# Reading the interface of a minibinder against YjbR

The target is the YjbR protein from Actinomycetes.

Target sequence: MPDRPDVPPALVERLRGLLRFPECHEEDAWTGVRWRVRKATVAHVFGGEDQLFRVTFRAEPQEVRAFEHLGHPYFRAGWGVDAVGVVLDGGTDWDEMAELLTDSYCIQAPRQLADAVDRPEPAG

Starting binder: GLTLEQIDAFMAENYDEIVRIYAEQTETFEEFLRRKGGGLNMTDEEIEDAAEYMHAMLIIARAKYLAQ

This is the structural model for those sequences.
Amino acid sequence: MPDRPDVPPALVERLRGLLRFPECHEEDAWTGVRWRVRKATVAHVFGGEDQLFRVTFRAEPQEVRAFEHLGHPYFRAGWGVDAVGVVLDGGTDWDEMAELLTDSYCIQAPRQLADAVDRPEPAG
Amino acid sequence: GLTLEQIDAFMAENYDEIVRIYAEQTETFEEFLRRKGGGLNMTDEEIEDAAEYMHAMLIIARAKYLAQ
């Protein structure tokens, strides 16, 4: 049987703090931990088999291309869908991660829930 | 029920096709599992979870390969 290292609890706690969205639920996945709204995955953290941990999440097609171009710590993670991954380490920009995970939630969530989170400031 | 050992064995047996499908984006892992994974007798939920697992494992495998 392959050895499946657990995602460090501190890393899960960090991501949990950034994924406090309506109806967004933390679940154990077959490997690592995932967050879903209804049945749609917002984020999935896994790894450790090569001593690296990664989070994958959804992004708009233009953002996927931009992040793929930038390279490490970003990578294209989509397979039939537009998704990005980030290799997580001590250099991770957690303020940026908050924004990216919010964007992923707004892509995956029903419109009514997404509107509650990503509401623009009223024009007047 | 379905075990990770069974999925790992299935991935090993079909690795070249899985890598090709991922590289070419010709079908999703869910579609692939429905097409090729009948012997595993998976429920719809198991197919979704297995596809997620396969995707994660492929990401790790590709990263290991490129790092060499």

All structures and effects on binding here are computed predictions, not measurements.

## E27Q and F29L

The binder edits E27Q and F29L are predicted to hurt binding. In the loop after helix 1, E27 hydrogen-bonds through its backbone to the target's W79, whereas Q27 only grazes the target's G78. In helix 2, L29 packs on that tryptophan as F29 does and adds a backbone bond to the glycine. The binder shifts, however, and its I21 and Y22 leave the tryptophan, which may explain the loss.

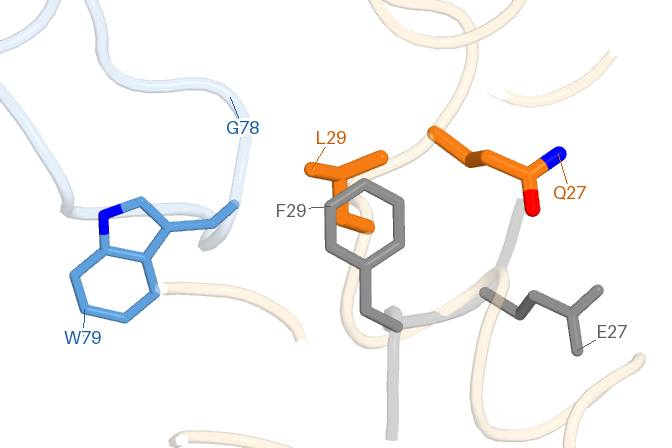
E27Q and F29L near the target's G78 and W79, with old side chains gray, new ones orange and target residues blue. In every panel, a dashed line is a polar contact in that particular model; only those that persist from model to model count as bonds in the text.

## N14Y and I60M

This mutant's predicted binding is on par with that of the starting design, which is kept. Position 14, in helix 1, makes no lasting contact either way. In helix 3, M60 extends the isoleucine's packing on the target's F46 and E49 to G47 and D50, but the pose shifts and there is no net gain.

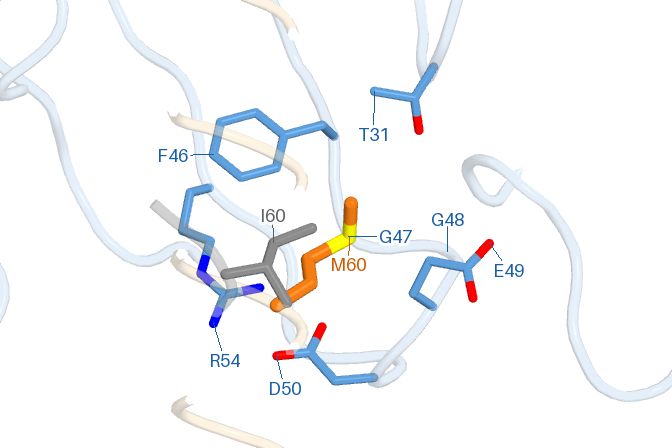
I60M beside the target's F46, G47, E49 and D50.

## E48G, E52L and I60M

These helix 3 edits reinforce the modelled interaction and are carried forward. E52 forms a salt bridge with the target's R34 and packs on its H44; L52 gives up the bridge and packs on the target's T41, H44 and W79. G48 loses only a glancing contact, and M60 packs as in the previous mutant. A hydrophobic side chain between the target's strands and its tryptophan plausibly drives the gain, though E52L is not tested alone.

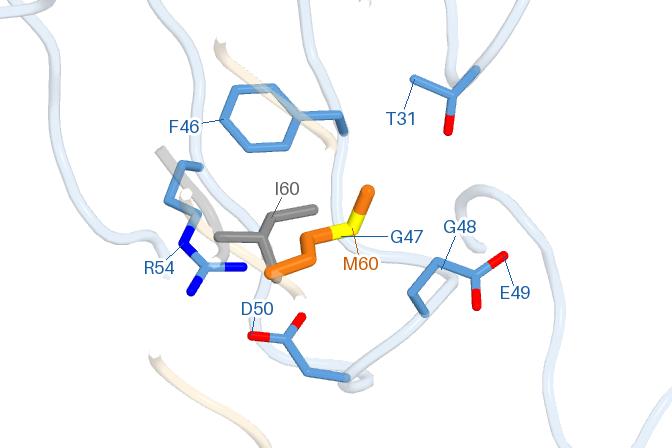
I60M with the target's F46 to D50 and R54.

## Q25E, D49I and K64E

Together, these edits are a large setback for predicted binding, and the mutant cannot be placed reliably. Before editing, loop residue Q25 only brushes the target and K64 makes no steady contact. D49, in helix 3, pairs with the target's R34. Isoleucine cannot form that salt bridge, making D49I the likeliest cause.

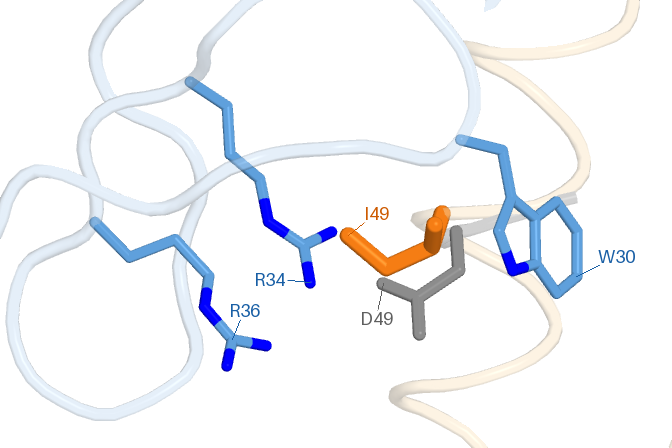
D49I, overlaid on the earlier pose, near the target's W30, R34 and R36.

## I7L and I18L

These helix 1 edits help predicted binding, giving a new best design so far. I7 scarcely reaches the target's W30, while L7, which branches farther from the backbone, packs against it. Position 18 stays off the interface. The binder's Y22 also gains a hydrogen bond to the backbone of the target's R76 and packs on A77 and G78, so part of the benefit may be indirect.

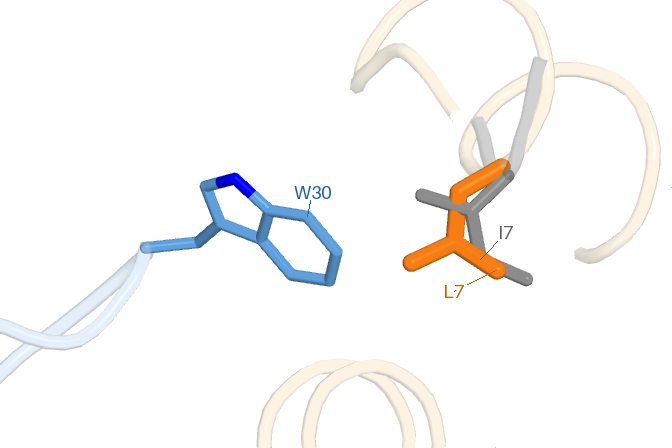
I7L against the target's W30.

## L52I and A56L

This mutant's expected binding is far weaker than that of the best design so far, and no dependable pose emerges. In helix 3, L52 rests on the target's R34, T41, H44 and W79, and A56 on its F46. Moving the branch point at 52 or adding bulk at 56 could spoil this close fit.

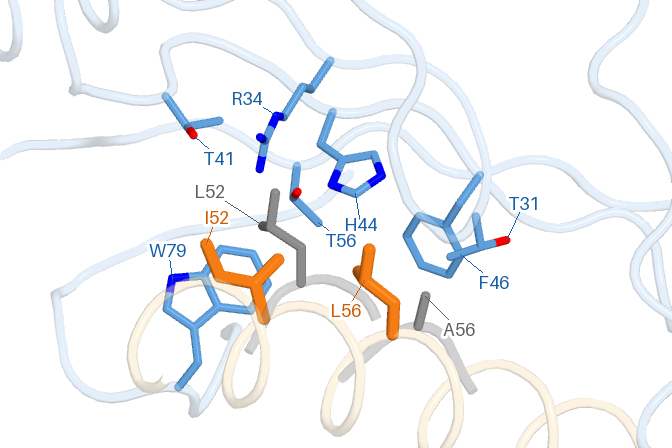
L52I and A56L among the target's R34, H44, F46 and W79.

## E30A and L52I

With these edits, the modelled interaction is severely undermined. In helix 2, A30 keeps the glutamate's backbone bond to the target's W79 but loses its packing there. I52 no longer reaches the target's R34, and the binder's Y22 loses its contacts. Both mutants containing L52I fare badly, which casts suspicion on isoleucine without isolating it.

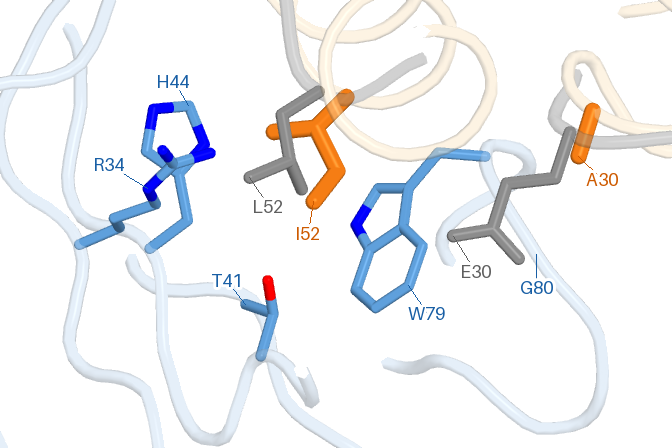
E30A and L52I near the target's R34, H44 and W79.

## Y22F, F29Y and E45R

These edits are a major setback for computed binding. F22 lacks the hydroxyl that bonds to the backbone of the target's R76, and it loses contact altogether. Y29 packs on the target's W79 but loses F29's backbone bond to G78. In helix 3, E45 lies against the target's K39, whereas R45 makes no steady contact, perhaps through charge repulsion. Any of these could contribute.

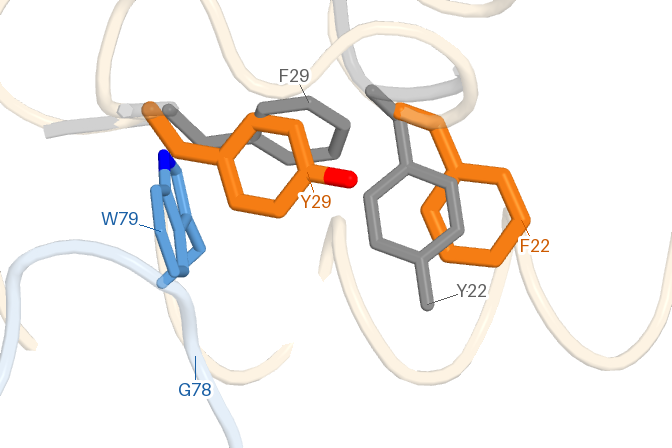
Y22F and F29Y near the target's G78 and W79, with the old binder overlaid on the new pose.

## M57N, M60D and A63E

These helix 3 edits are predicted to hurt binding badly. N57 trades packing on the target's E49 for hydrogen bonds to its R4 and T31. D60 forms a salt bridge with that arginine, but loses most of the methionine's packing and brings negative charge close to the target's E49. Position 63 makes no steady contact. Repulsion and lost packing may outweigh the new polar bonds.

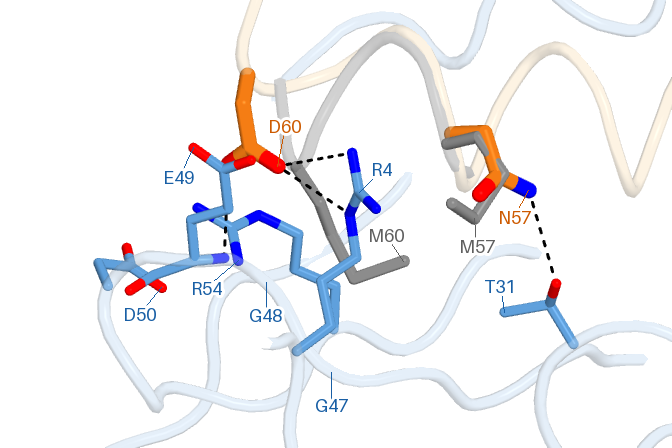
M57N and M60D near the target's R4, T31 and E49.

## L2V and D49K

Predicted binding is far weaker for this mutant than for the best design so far, and its pose is unresolved. L2, near the N terminus, packs on the target's W30, which a shorter valine may not reach. D49K puts a positive charge where aspartate pairs with the target's R34. As with D49I, losing the acid is a plausible cause.

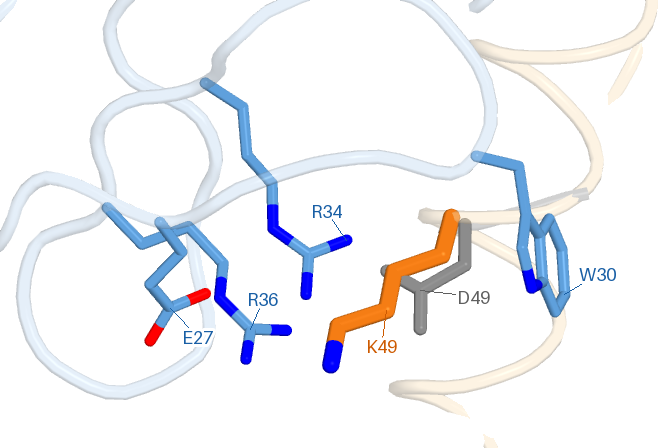
D49K, overlaid on the earlier pose, beside the target's W30, R34 and R36.

## Q25G, L52M and H55G

These edits greatly undermine the computed interaction. G25 loses the glutamine's hydrogen bond and packing with the target's R76. M52 keeps the target's T41 and H44 but misses R34 and W79. In helix 3, H55 packs along the target's A77 to W79, while G55 hardly touches that loop. Glycine also destabilizes helices, so both fit and fold may suffer.

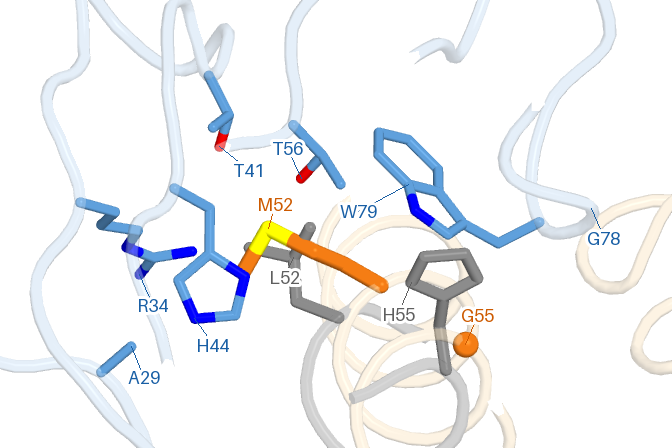
L52M and H55G near the target's T41, H44, G78 and W79.

## L52N and M60R

This pair is a large setback for predicted binding. Small, polar N52 retains only the target's W79 from the leucine's contacts. R60 touches only the target's E49, forming no salt bridge despite the opposite charge. Lost hydrophobic packing, especially at 52, is a reasonable explanation.

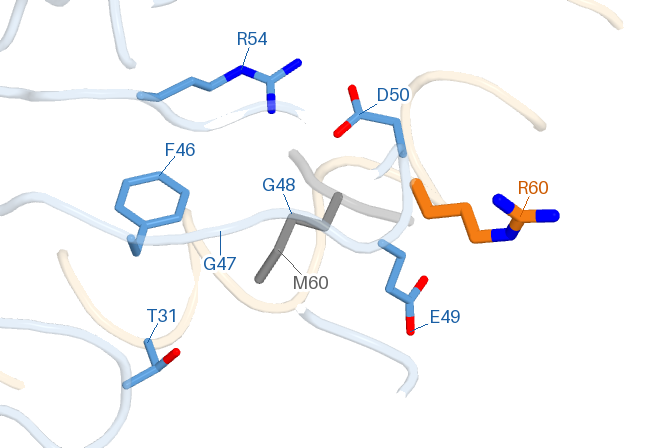
M60R near the target's F46, E49 and D50.

## L4V, A51I and A56E

These edits hurt modelled binding considerably. In helix 1, V4 still packs on the target's W30. In helix 3, I51 loses the alanine's contact with the target's W79, while E56 keeps F46 and adds a hydrogen bond to T31. The binder shifts, and its Q25 loses the bond to the target's R76. Larger side chains may not fit at these alanine positions.

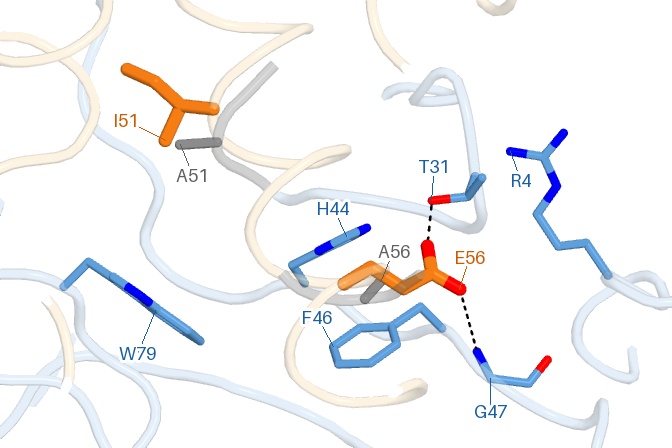
A51I and A56E near the target's T31, F46 and W79.

## M60Q

The M60Q mutant is predicted to bind more strongly than the best design so far, and replaces it. Methionine's packing on the target's F46, G47, E49 and D50 gives way to a hydrogen bond with D50. The binder's Q25, F29 and H55 also gain contacts. The edit acts alone, and a neutral amide probably suits this acidic loop because it donates a hydrogen bond without adding charge.

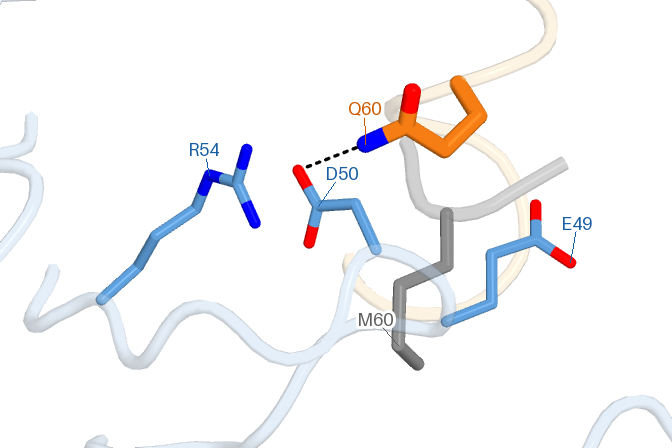
M60Q near the target's E49, D50 and R54, with the old binder overlaid on the new pose.

## E13K and A63E

These edits leave the predicted interaction essentially undisturbed and are not kept. Position 13, in helix 1, stays off the interface. E63 forms a salt bridge with the target's R54, where alanine has no steady contact. A peripheral ion pair may gain little over contact with water.

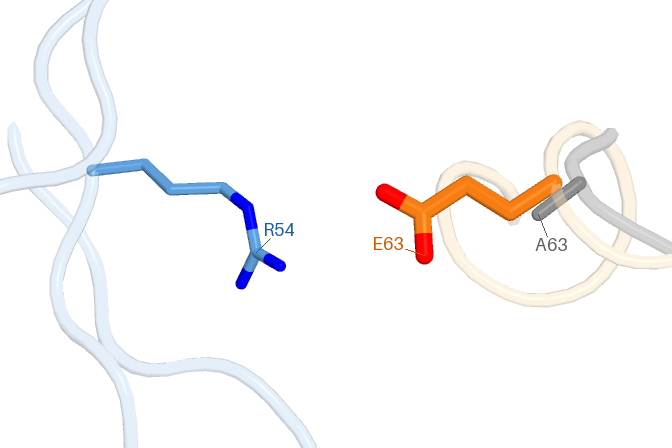
A63E beside the target's R54.

## H55D, M57K and Q60D

This combination is a setback for expected binding. D55 gains hydrogen bonds to the target's backbone from G78 to G80 but loses the histidine's packing on F46. K57 bonds to the target's R4 and T31, yet places positive charge beside that arginine. D60 pairs with the same arginine but sits near the target's acidic E49 and D50. The pose shifts, and the binder's L2 and L7 leave the target's W30, possibly a consequence of these charge conflicts.

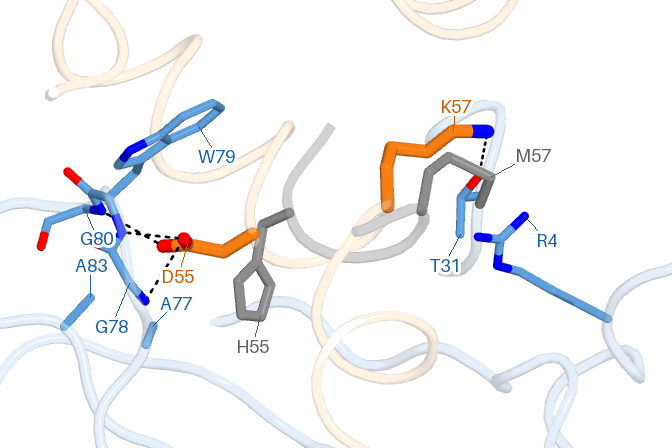
H55D and M57K near the target's R4, T31 and A77 to G80.

## Y22V

On its own, Y22V is predicted to hurt binding greatly. Tyrosine bonds to the backbone of the target's R76 and packs on A77 and G78; valine makes no steady contact. Since F22 also loses these contacts, the hydroxyl and the ring's reach probably both matter.

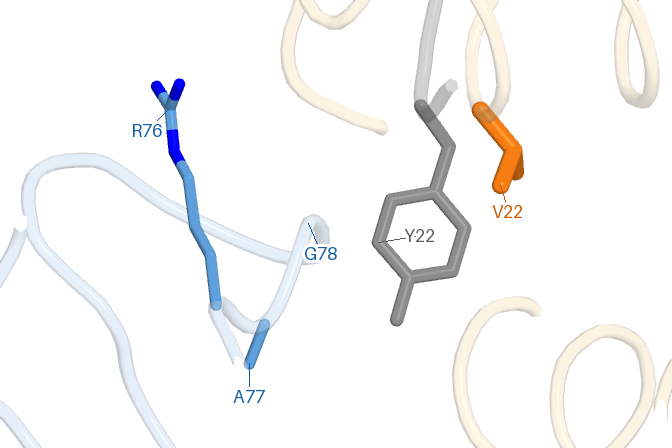
Y22V near the target's R76, A77 and G78.

## L52E and H55D

This mutant's computed binding falls far below that of the best design so far. E52 regains the salt bridge with the target's R34 and bonds to T41, but leaves W79. D55 bonds to the backbone of the target's G78 but loses packing on F46 and A77. The binder shifts, suggesting that polar bonds substitute poorly for packing here.

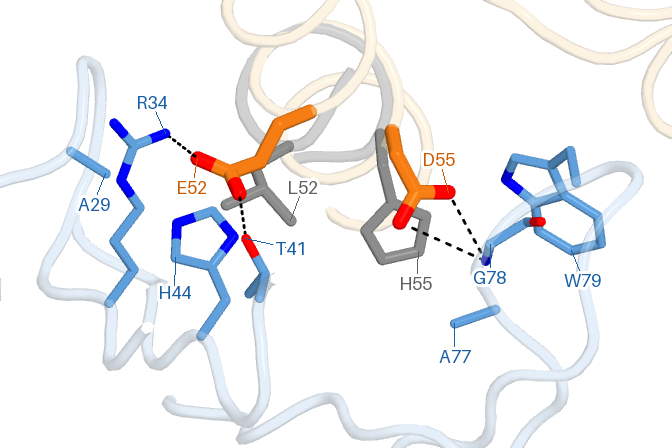
L52E and H55D near the target's R34, T41, G78 and W79.

## E30D and E31H

These helix 2 edits sharply undermine the modelled interaction. The shorter D30 bonds to the backbone of the target's G80, giving up E30's backbone bond and packing with W79. H31 loses only a slight touch on the target's V81. The binder's F29 also leaves the tryptophan, so a looser hold on that loop is the likely cause.

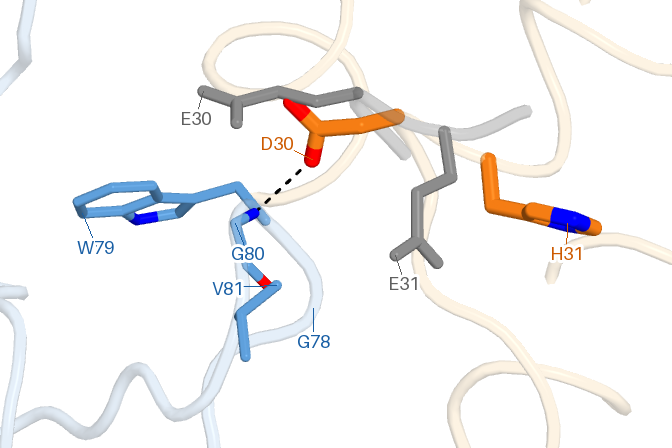
E30D and E31H beside the target's G78 to V81.

## What the target wants

The best design overall carries I7L, I18L, E48G, E52L and I60Q. It is predicted to bind far better than the starting design, with a confidently modelled interface.

Final binder: GLTLEQLDAFMAENYDELVRIYAEQTETFEEFLRRKGGGLNMTDEEIGDAALYMHAMLIQARAKYLAQ

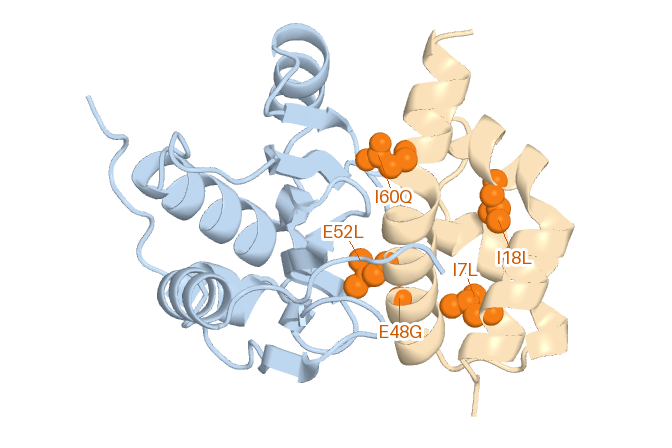
The final complex, with the target pale blue, the binder pale orange and the changed side chains as orange spheres.

The predictions favor a close hold on the target's R76 to V81 segment. Tyrosine at binder position 22 and glutamine at 25 supply hydrogen bonds, F29 and E30 pair with the target's backbone and pack on its W79, and H55 lies along the loop. Y22 has the clearest support, since it is tested alone.

In helix 3, the predictions favor leucine at 52, small residues at 51 and 56, an acid at 49 facing the target's R34 and R36, and neutral glutamine at 60 facing its D50. Leucines at binder positions 2, 4 and 7 cover the target's W30, while Y53 and M57 pack around its T31.

The edits to avoid, judging mostly from combined mutants, remove the acid at 49, replace L52, enlarge A51 or A56, shorten residues 22, 30 or 55, or put a charge at 60. Extra salt bridges and hydrogen bonds bring little predicted benefit when they come with nearby like charges or displace the binder from its other contacts.